The starting design was a 69-residue minibinder of three helices, set against a metal-dependent transcriptional regulator from Bacillaceae. Its first and third helices lay across the target, while the loop after the first helix and part of the second helix covered one edge of the site. All complexes and binding outcomes described here were computed, and none was tested by experiment.

Target sequence: MLTSVMKQYMKHIYLLADPTDQVIPLQVANALGVYPSAVSRMTRKLADYGLIKYEHYRNLRLTKEGKQLGQTLVKHH

Starting binder sequence: SLKEDLERTVKRASELEAEYEARAKAAGIPDSDDEEAEAARQKDPTLQVVNKLLVRIHYLQTQIEKLAQ

In silico complex, binder last:
């Protein structure tokens, strides 16, 4: 089940992603005001849910499912 | 080479993350992402050292990636 925190991460990842759907973990940490260790713990869970994938050099990429969720979360207002 | 430097930083980041998780387990901190567990991890002096190293290694990775472009 997606928690409130997981949704918050997906919203920020969606907004930070570049045109190739990639985002750098340090950008996520800075946007959320957390250490990279917290990002790593959460992104492992998000990957298990199929919402992101790890890319070369540990960059993050949104999956199709992750993009759809992120778009929905941004548009709910 | 810059590619080799990137691969080294990725490997080192992975090692530090494994060390972070091992130390958190040894300290008896629950493997959860609620506020209490995260606060406990942030207070642990050994974990604070690892967190600061992780910030530095991620920053270096970003700088090397910029140079490789």
């Amino acid at each position: 089940m997606l928690t409130s925190v997981m949704k918050q991460y997906m919203k920020h990842i969606y907004l930070l992603a570049d045109p190739t759907d990639q985002v750098i973990p340090l950008q996520v940490a800075n946007a959320l005001g957390v250490y990279p260790s917290a990002v790593s713990r959460m992104t492992r869970k998000l990957a298990d849910y199929g919402l992101i994938k790890y890319e070369h050099y540990r960059n993050l990429r949104l999956t199709k499912e992750g993009k759809q969720l992120g778009q929905t979360l941004v548009k709910h207002h | 080479s810059l590619k080799e430097d990137l691969e080294r930083t990725v490997k080192r980041a992975s090692e530090l993350e494994a060390e972070y998780e091992a130390r958190a387990k040894a300290a008896g901190i629950p493997d959860s992402d609620d506020e209490e567990a995260e606060a406990a991890r942030q207070k642990d002096p050994t974990l604070q050292v690892v967190n600061k190293l992780l910030v530095r290694i991620h920053y270096l990775q970003t700088q090397i990636e910029k140079l490789a472009q």

The binder's Glu17, Glu21 and Asp31 formed salt bridges with a basic patch made of target Arg41, Arg44 and Arg58. Binder Leu6 and Val10 rested on target Tyr57, and the third helix covered target Leu26, Tyr35 and Pro36. This design was the first baseline, the sequence to which swaps were applied and against which each variant was judged.

V10E, E38L and Q61R together were predicted to diminish binding sharply. No reliable pose emerged, so the new contacts were unknown. Binder Val10 had lain against target Tyr57 and Arg58, Glu38 against target Ala38, and Gln61 had hydrogen-bonded to the target's Tyr57 backbone. Putting a charge in valine's nonpolar place may have been costly, but no swap was isolated.

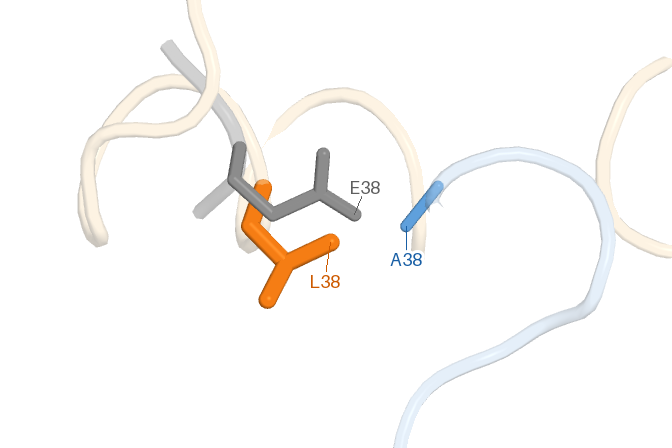
E38L near target Ala38, with the variant overlaid on the earlier pose; the old side chain is gray, the new one orange and target residues blue. These views use one predicted model apiece and draw its polar contacts as dashes; only those that persist from model to model count as bonds in the text.

The variant with E17I, E21Y and L54Q was a far poorer predicted binder, with no dependable pose. It removed two carboxylates that had paired with target Arg41, Arg44 and Arg58, a plausible cause of the loss. Binder Leu54 had only grazed target Pro36 and Ser37.

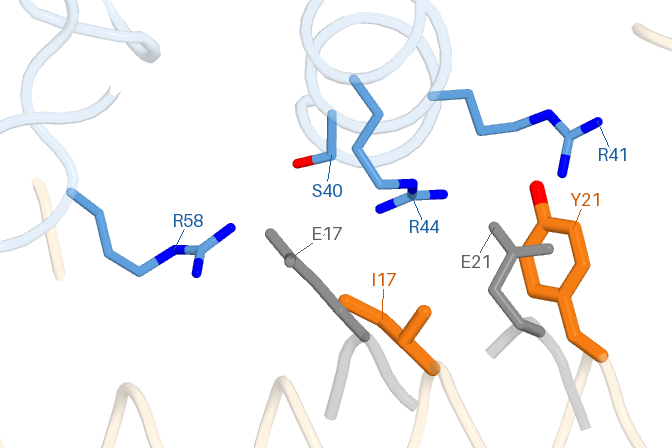
E17I and E21Y overlaid on the earlier pose, with target Ser40, Arg41, Arg44 and Arg58.

For D31E, R41W and N51I, the predicted effect was strongly negative, and the binder could not be placed with confidence. Binder Asp31 and Arg41 had both met target Arg41. Binder Asn51 had touched target Tyr35 and hydrogen-bonded to Ser37, a bond that an isoleucine side chain could not make.

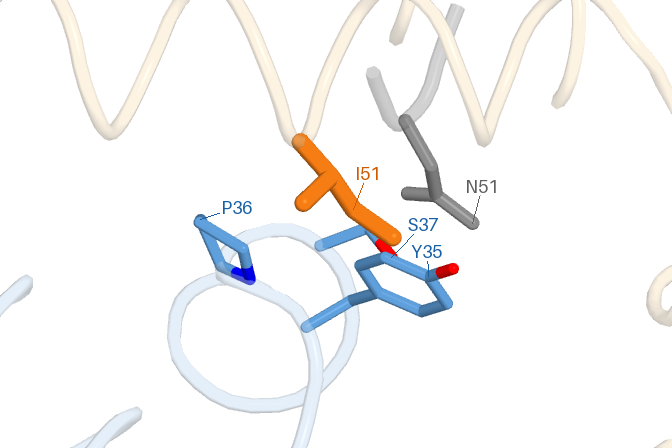
N51I overlaid on the earlier pose, with target Tyr35, Pro36 and Ser37.

E21D with S32A left predicted binding about the same. The shorter binder Asp21 kept both salt bridges, to target Arg41 and Arg44, suggesting that charge mattered more than reach there. Binder Ala32 lacked serine's backbone hydrogen bond to target Arg41, and Ser14 lost its bond to target Arg58. The starting design remained the baseline.

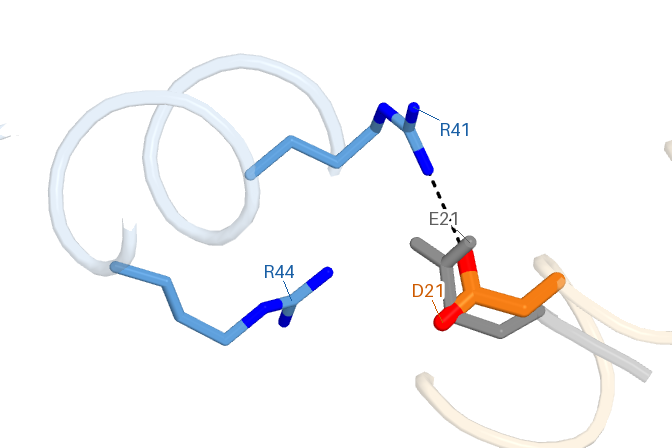
E21D with target Arg41 and Arg44.

E17D, L54V and Q61H were predicted to boost binding greatly, and this variant became the baseline. The pose shifted. Binder Asp17 paired with target Arg44, whereas glutamate had reached Ser40 and Arg58. Binder Val54 settled on target Pro36 and Tyr57, while His61 only brushed Tyr57 and Arg58, without glutamine's hydrogen bond. The binder's first helix gave up several contacts with those last two residues, and its loop gained target Thr3 and Val5 through Asp33. Credit could not be divided among the swaps.

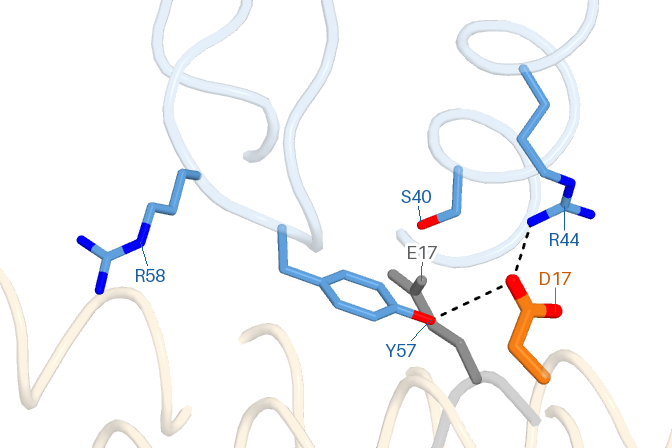
E17D with target Ser40, Arg44, Tyr57 and Arg58.

With S14Q and R41K, predicted binding was much weaker. Binder Gln14 made fuller contact with target His56 and Tyr57 than serine had. Binder Lys41, however, still placed a positive charge beside target Arg41 and no longer packed against it. Binder Asp31 traded target Arg41 for Lys45, Ser32 lost its backbone bond, and Asp33 stopped packing against target Thr3. The loosened loop may have outweighed the gain on the helix.

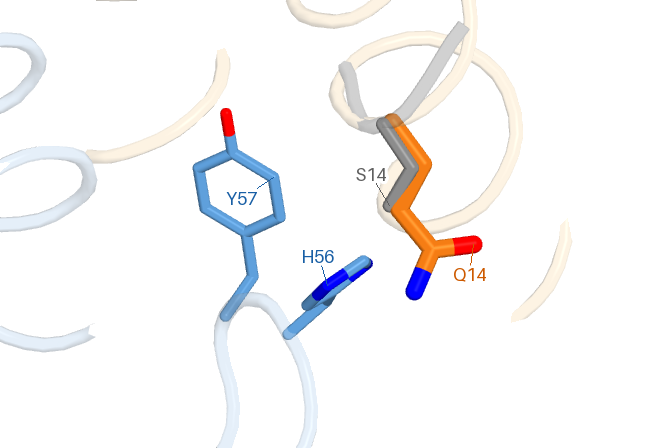
S14Q with target His56 and Tyr57.

Combining D31E with Q42Y gave a much poorer predicted binder whose placement was uncertain. Binder Asp31 had paired with target Arg41, and Gln42 had lain on target Tyr35 while hydrogen-bonding to Ser37. Both replacements were larger and may have fitted this edge badly.

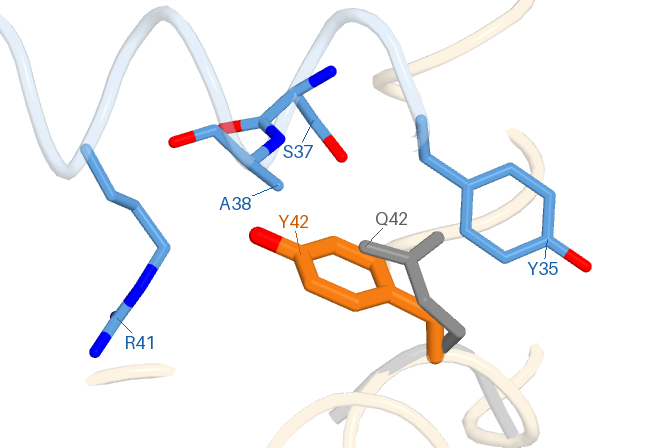
Q42Y with target Tyr35, Ser37, Ala38 and Arg41.

H58L alone was predicted to bind far more weakly. Binder His58 had covered target Ile24 and Leu26, whereas leucine reached only Leu26 and the pose moved. Although both partners were hydrophobic, the flat ring apparently fitted them better than a branched chain did.

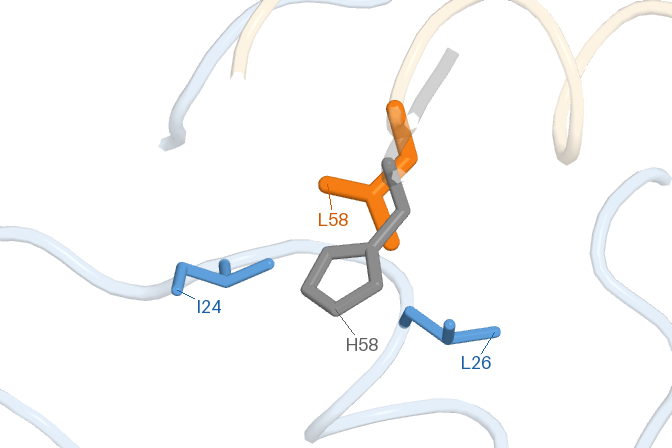
H58L with target Ile24 and Leu26.

The predicted effect of Q42E was also large and negative. Binder Glu42 stayed on target Tyr35 but lost the hydrogen bond to Ser37, and the binder's loop lost contacts with target Arg41 and Thr3. Since the shape hardly changed, the likely cause was exchanging a neutral amide, which can donate hydrogen bonds, for a charged acceptor.

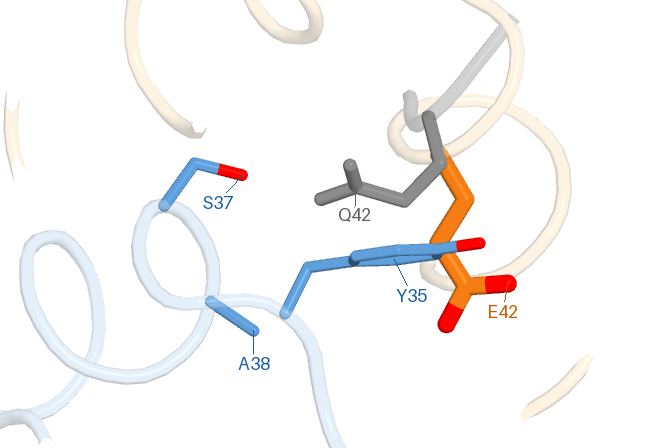
Q42E with target Tyr35, Ser37 and Ala38.

E21D, D31Y and R41K were predicted to diminish binding severely, leaving no trustworthy pose. Binder Glu21 had paired with target Arg44, while Asp31 and Arg41 had flanked target Arg41. Because E21D had been tolerated in an earlier variant, suspicion fell more on the other two swaps, one of which removed a loop charge.

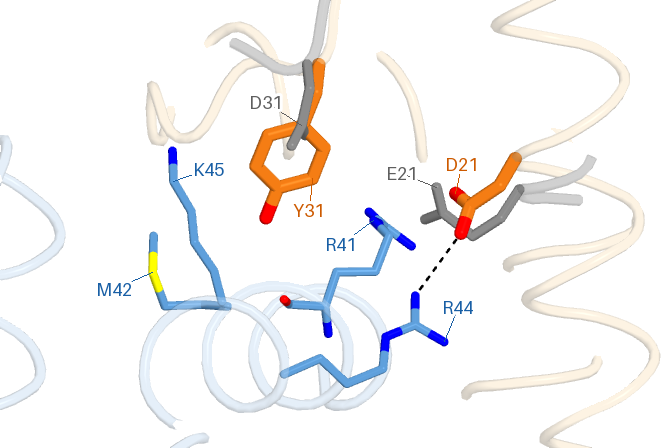
D31Y and E21D with target Arg41, Met42, Arg44 and Lys45.

V54L, a return to the original residue, was predicted to bind more tightly and became the baseline. Binder Leu54 lay on target Pro36 and Ser37, where valine had met Pro36 and Tyr57, and binder Asp31 gained a salt bridge to target Lys45. The longer side chain probably filled this spot better, which suggested that valine had not driven the earlier gain.

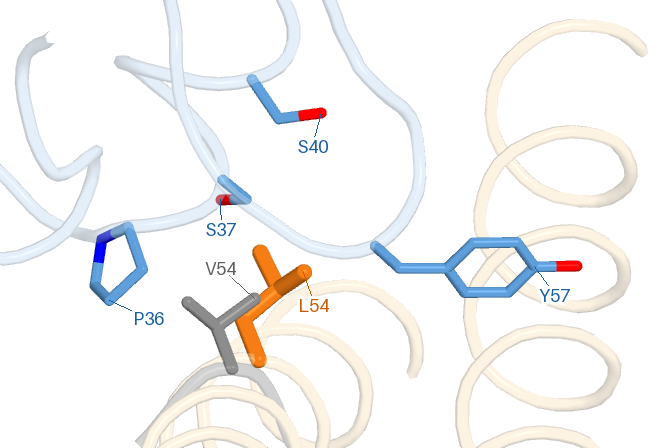
V54L with target Pro36, Ser37, Ser40 and Tyr57.

Predicted binding was far weaker with E38A, L47H and L54M, and no credible pose was found. Binder Glu38 had touched target Ala38, Leu47 had skimmed Ser37, and Leu54 had covered Pro36 and Ser37. Flexible methionine may have been a worse fit than leucine, but these contacts did not single out a cause.

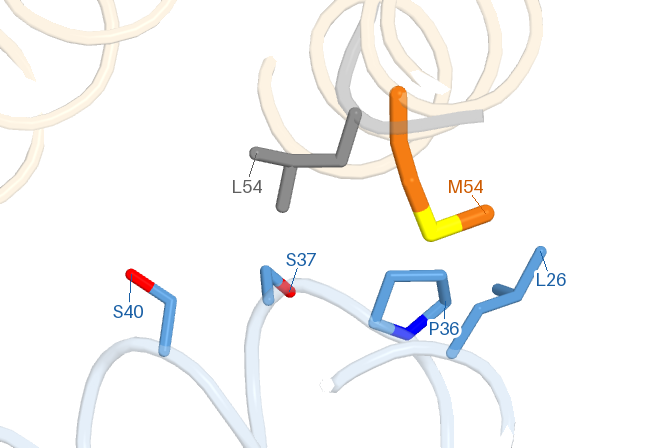
L54M overlaid on the earlier pose, with target Leu26, Pro36, Ser37 and Ser40.

D17E on its own had a strongly negative predicted effect. Binder Glu17 left target Arg44 for Ser40 and Arg58, and the pose shifted. The binder's first helix regained contacts with target Tyr57, Arg58 and Ser37, but its loop lost those with Lys45 and Thr3. In this setting, the longer acid seemed to favor the helix at the loop's expense.

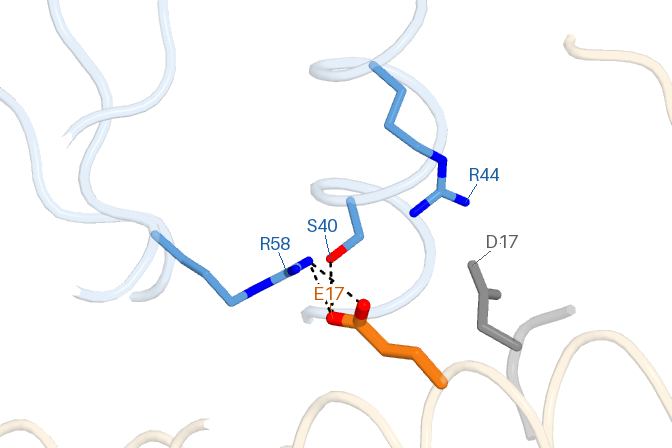
D17E with target Ser40, Arg44 and Arg58.

D17E together with E38K was a better predicted binder than the baseline and replaced it. This time binder Glu17 bridged both target Arg44 and Arg58 while hydrogen-bonding to Ser40. Binder Leu6 and Glu7 engaged target Tyr57, although Asp33 left Thr3 and Met42. Only E38K separated this variant from the previous one, so it accounted for the reversal. Yet binder Lys38 made no lasting target contact, whereas glutamate had touched Ala38. Its effect was presumably indirect, perhaps easing repulsion in an acidic stretch of the binder.

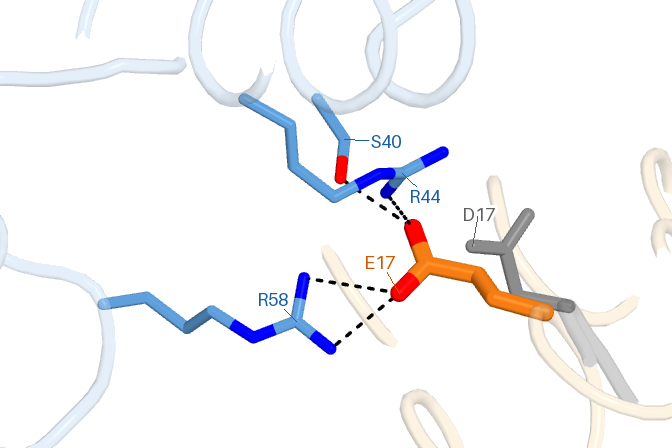
D17E, from the variant also carrying E38K, with target Ser40, Arg44 and Arg58.

E7Y and A13M were predicted to bind much more weakly. Binder Tyr7 still lay against target Tyr57 but lost glutamate's hydrogen bond. Binder Met13 pressed on target Arg58, which alanine had scarcely reached, and Val10 and Val50 gained contacts with target Arg58 and Ser37. The added packing apparently did not offset the lost bond or the extra bulk.

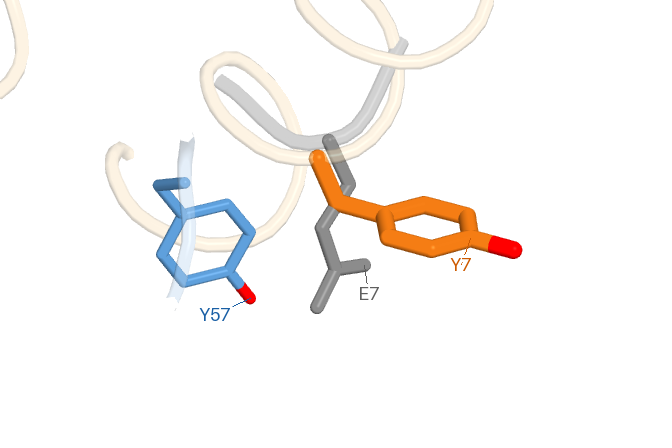
E7Y with target Tyr57.

A13D, S14W and H61I made a far poorer predicted binder, without a reliable pose. Binder Ala13 had sat at the fringe of target Arg58, and Ser14 had hydrogen-bonded to it. Binder His61 had by then come to rest on target Tyr57 and bond to Asn59. Tryptophan and isoleucine were unlikely to reproduce those polar contacts.

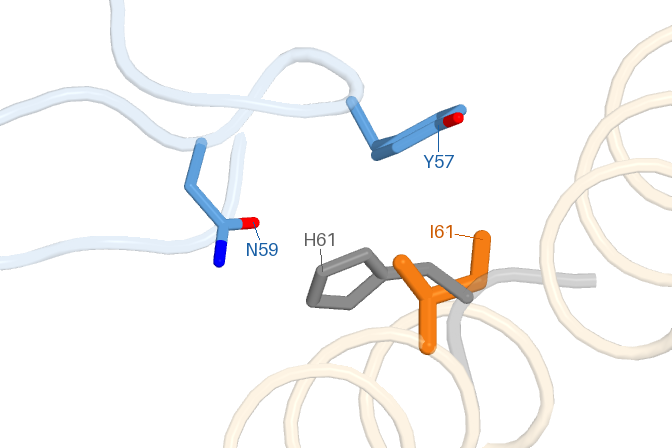
H61I with target Tyr57 and Asn59.

For K3Y, E7F and I57T, predicted binding was again much weaker and the pose unresolved. Binder Lys3 and Ile57 had made only glancing contact around target Tyr57. Phenylalanine could not keep binder Glu7's hydrogen bond to that tyrosine, although the other swaps may also have contributed.

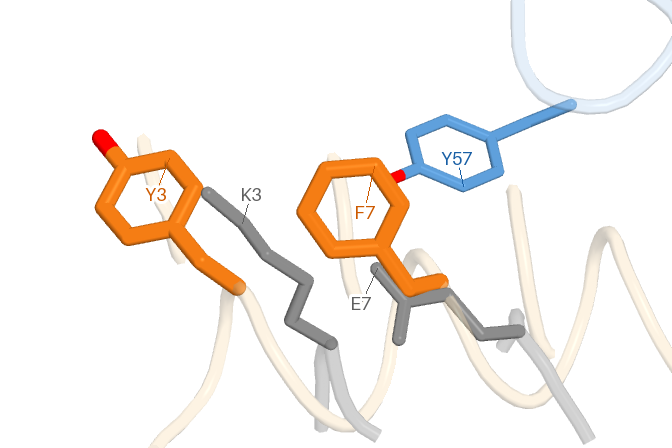
E7F and K3Y overlaid on the earlier pose, with target Tyr57.

The best design overall was the baseline produced by D17E with E38K. It was predicted to bind far more tightly than the start, with a confidently modelled interface. Because binder positions 17 and 54 had reverted, its only net swaps were E38K and Q61H.

Final binder sequence: SLKEDLERTVKRASELEAEYEARAKAAGIPDSDDEEAKAARQKDPTLQVVNKLLVRIHYLHTQIEKLAQ

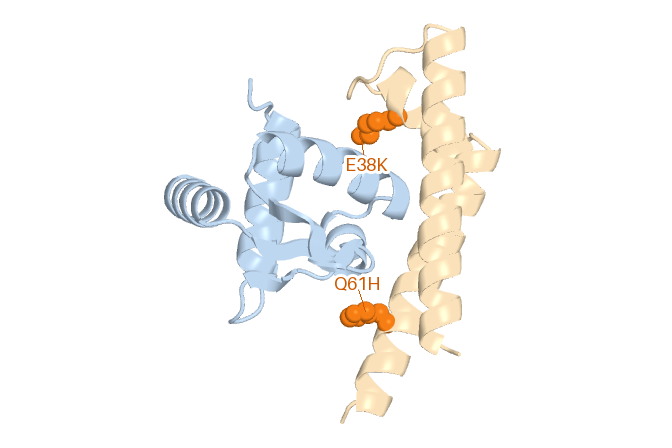
The final complex, with the target pale blue, the binder pale orange and side chains that differ from the start as orange spheres.

The predictions favored a binder that met the target's Arg41, Arg44, Lys45 and Arg58 with acids at positions 17, 21, 31 and 33. The preferred length at binder position 17 depended on context, with glutamate favored only alongside Lys38. Around target Tyr57, Arg58 and Asn59, they favored nonpolar Leu6 and Val10 on the binder, supported by hydrogen bonds from Glu7, Ser14 and His61. Along target Leu26, Tyr35, Pro36 and Ser37, they favored the binder's His58 ring, leucine over valine at 54, and neutral amides at 42 and 51.

The clearest swaps to avoid, each tested alone, were leucine at binder position 58 and glutamate at 42. Evidence from combined swaps also argued, less firmly, against removing the acids facing the basic patch, adding bulk at binder positions 7, 13 and 14, or replacing binder Asp31 or Arg41, even though the latter sat beside a like charge.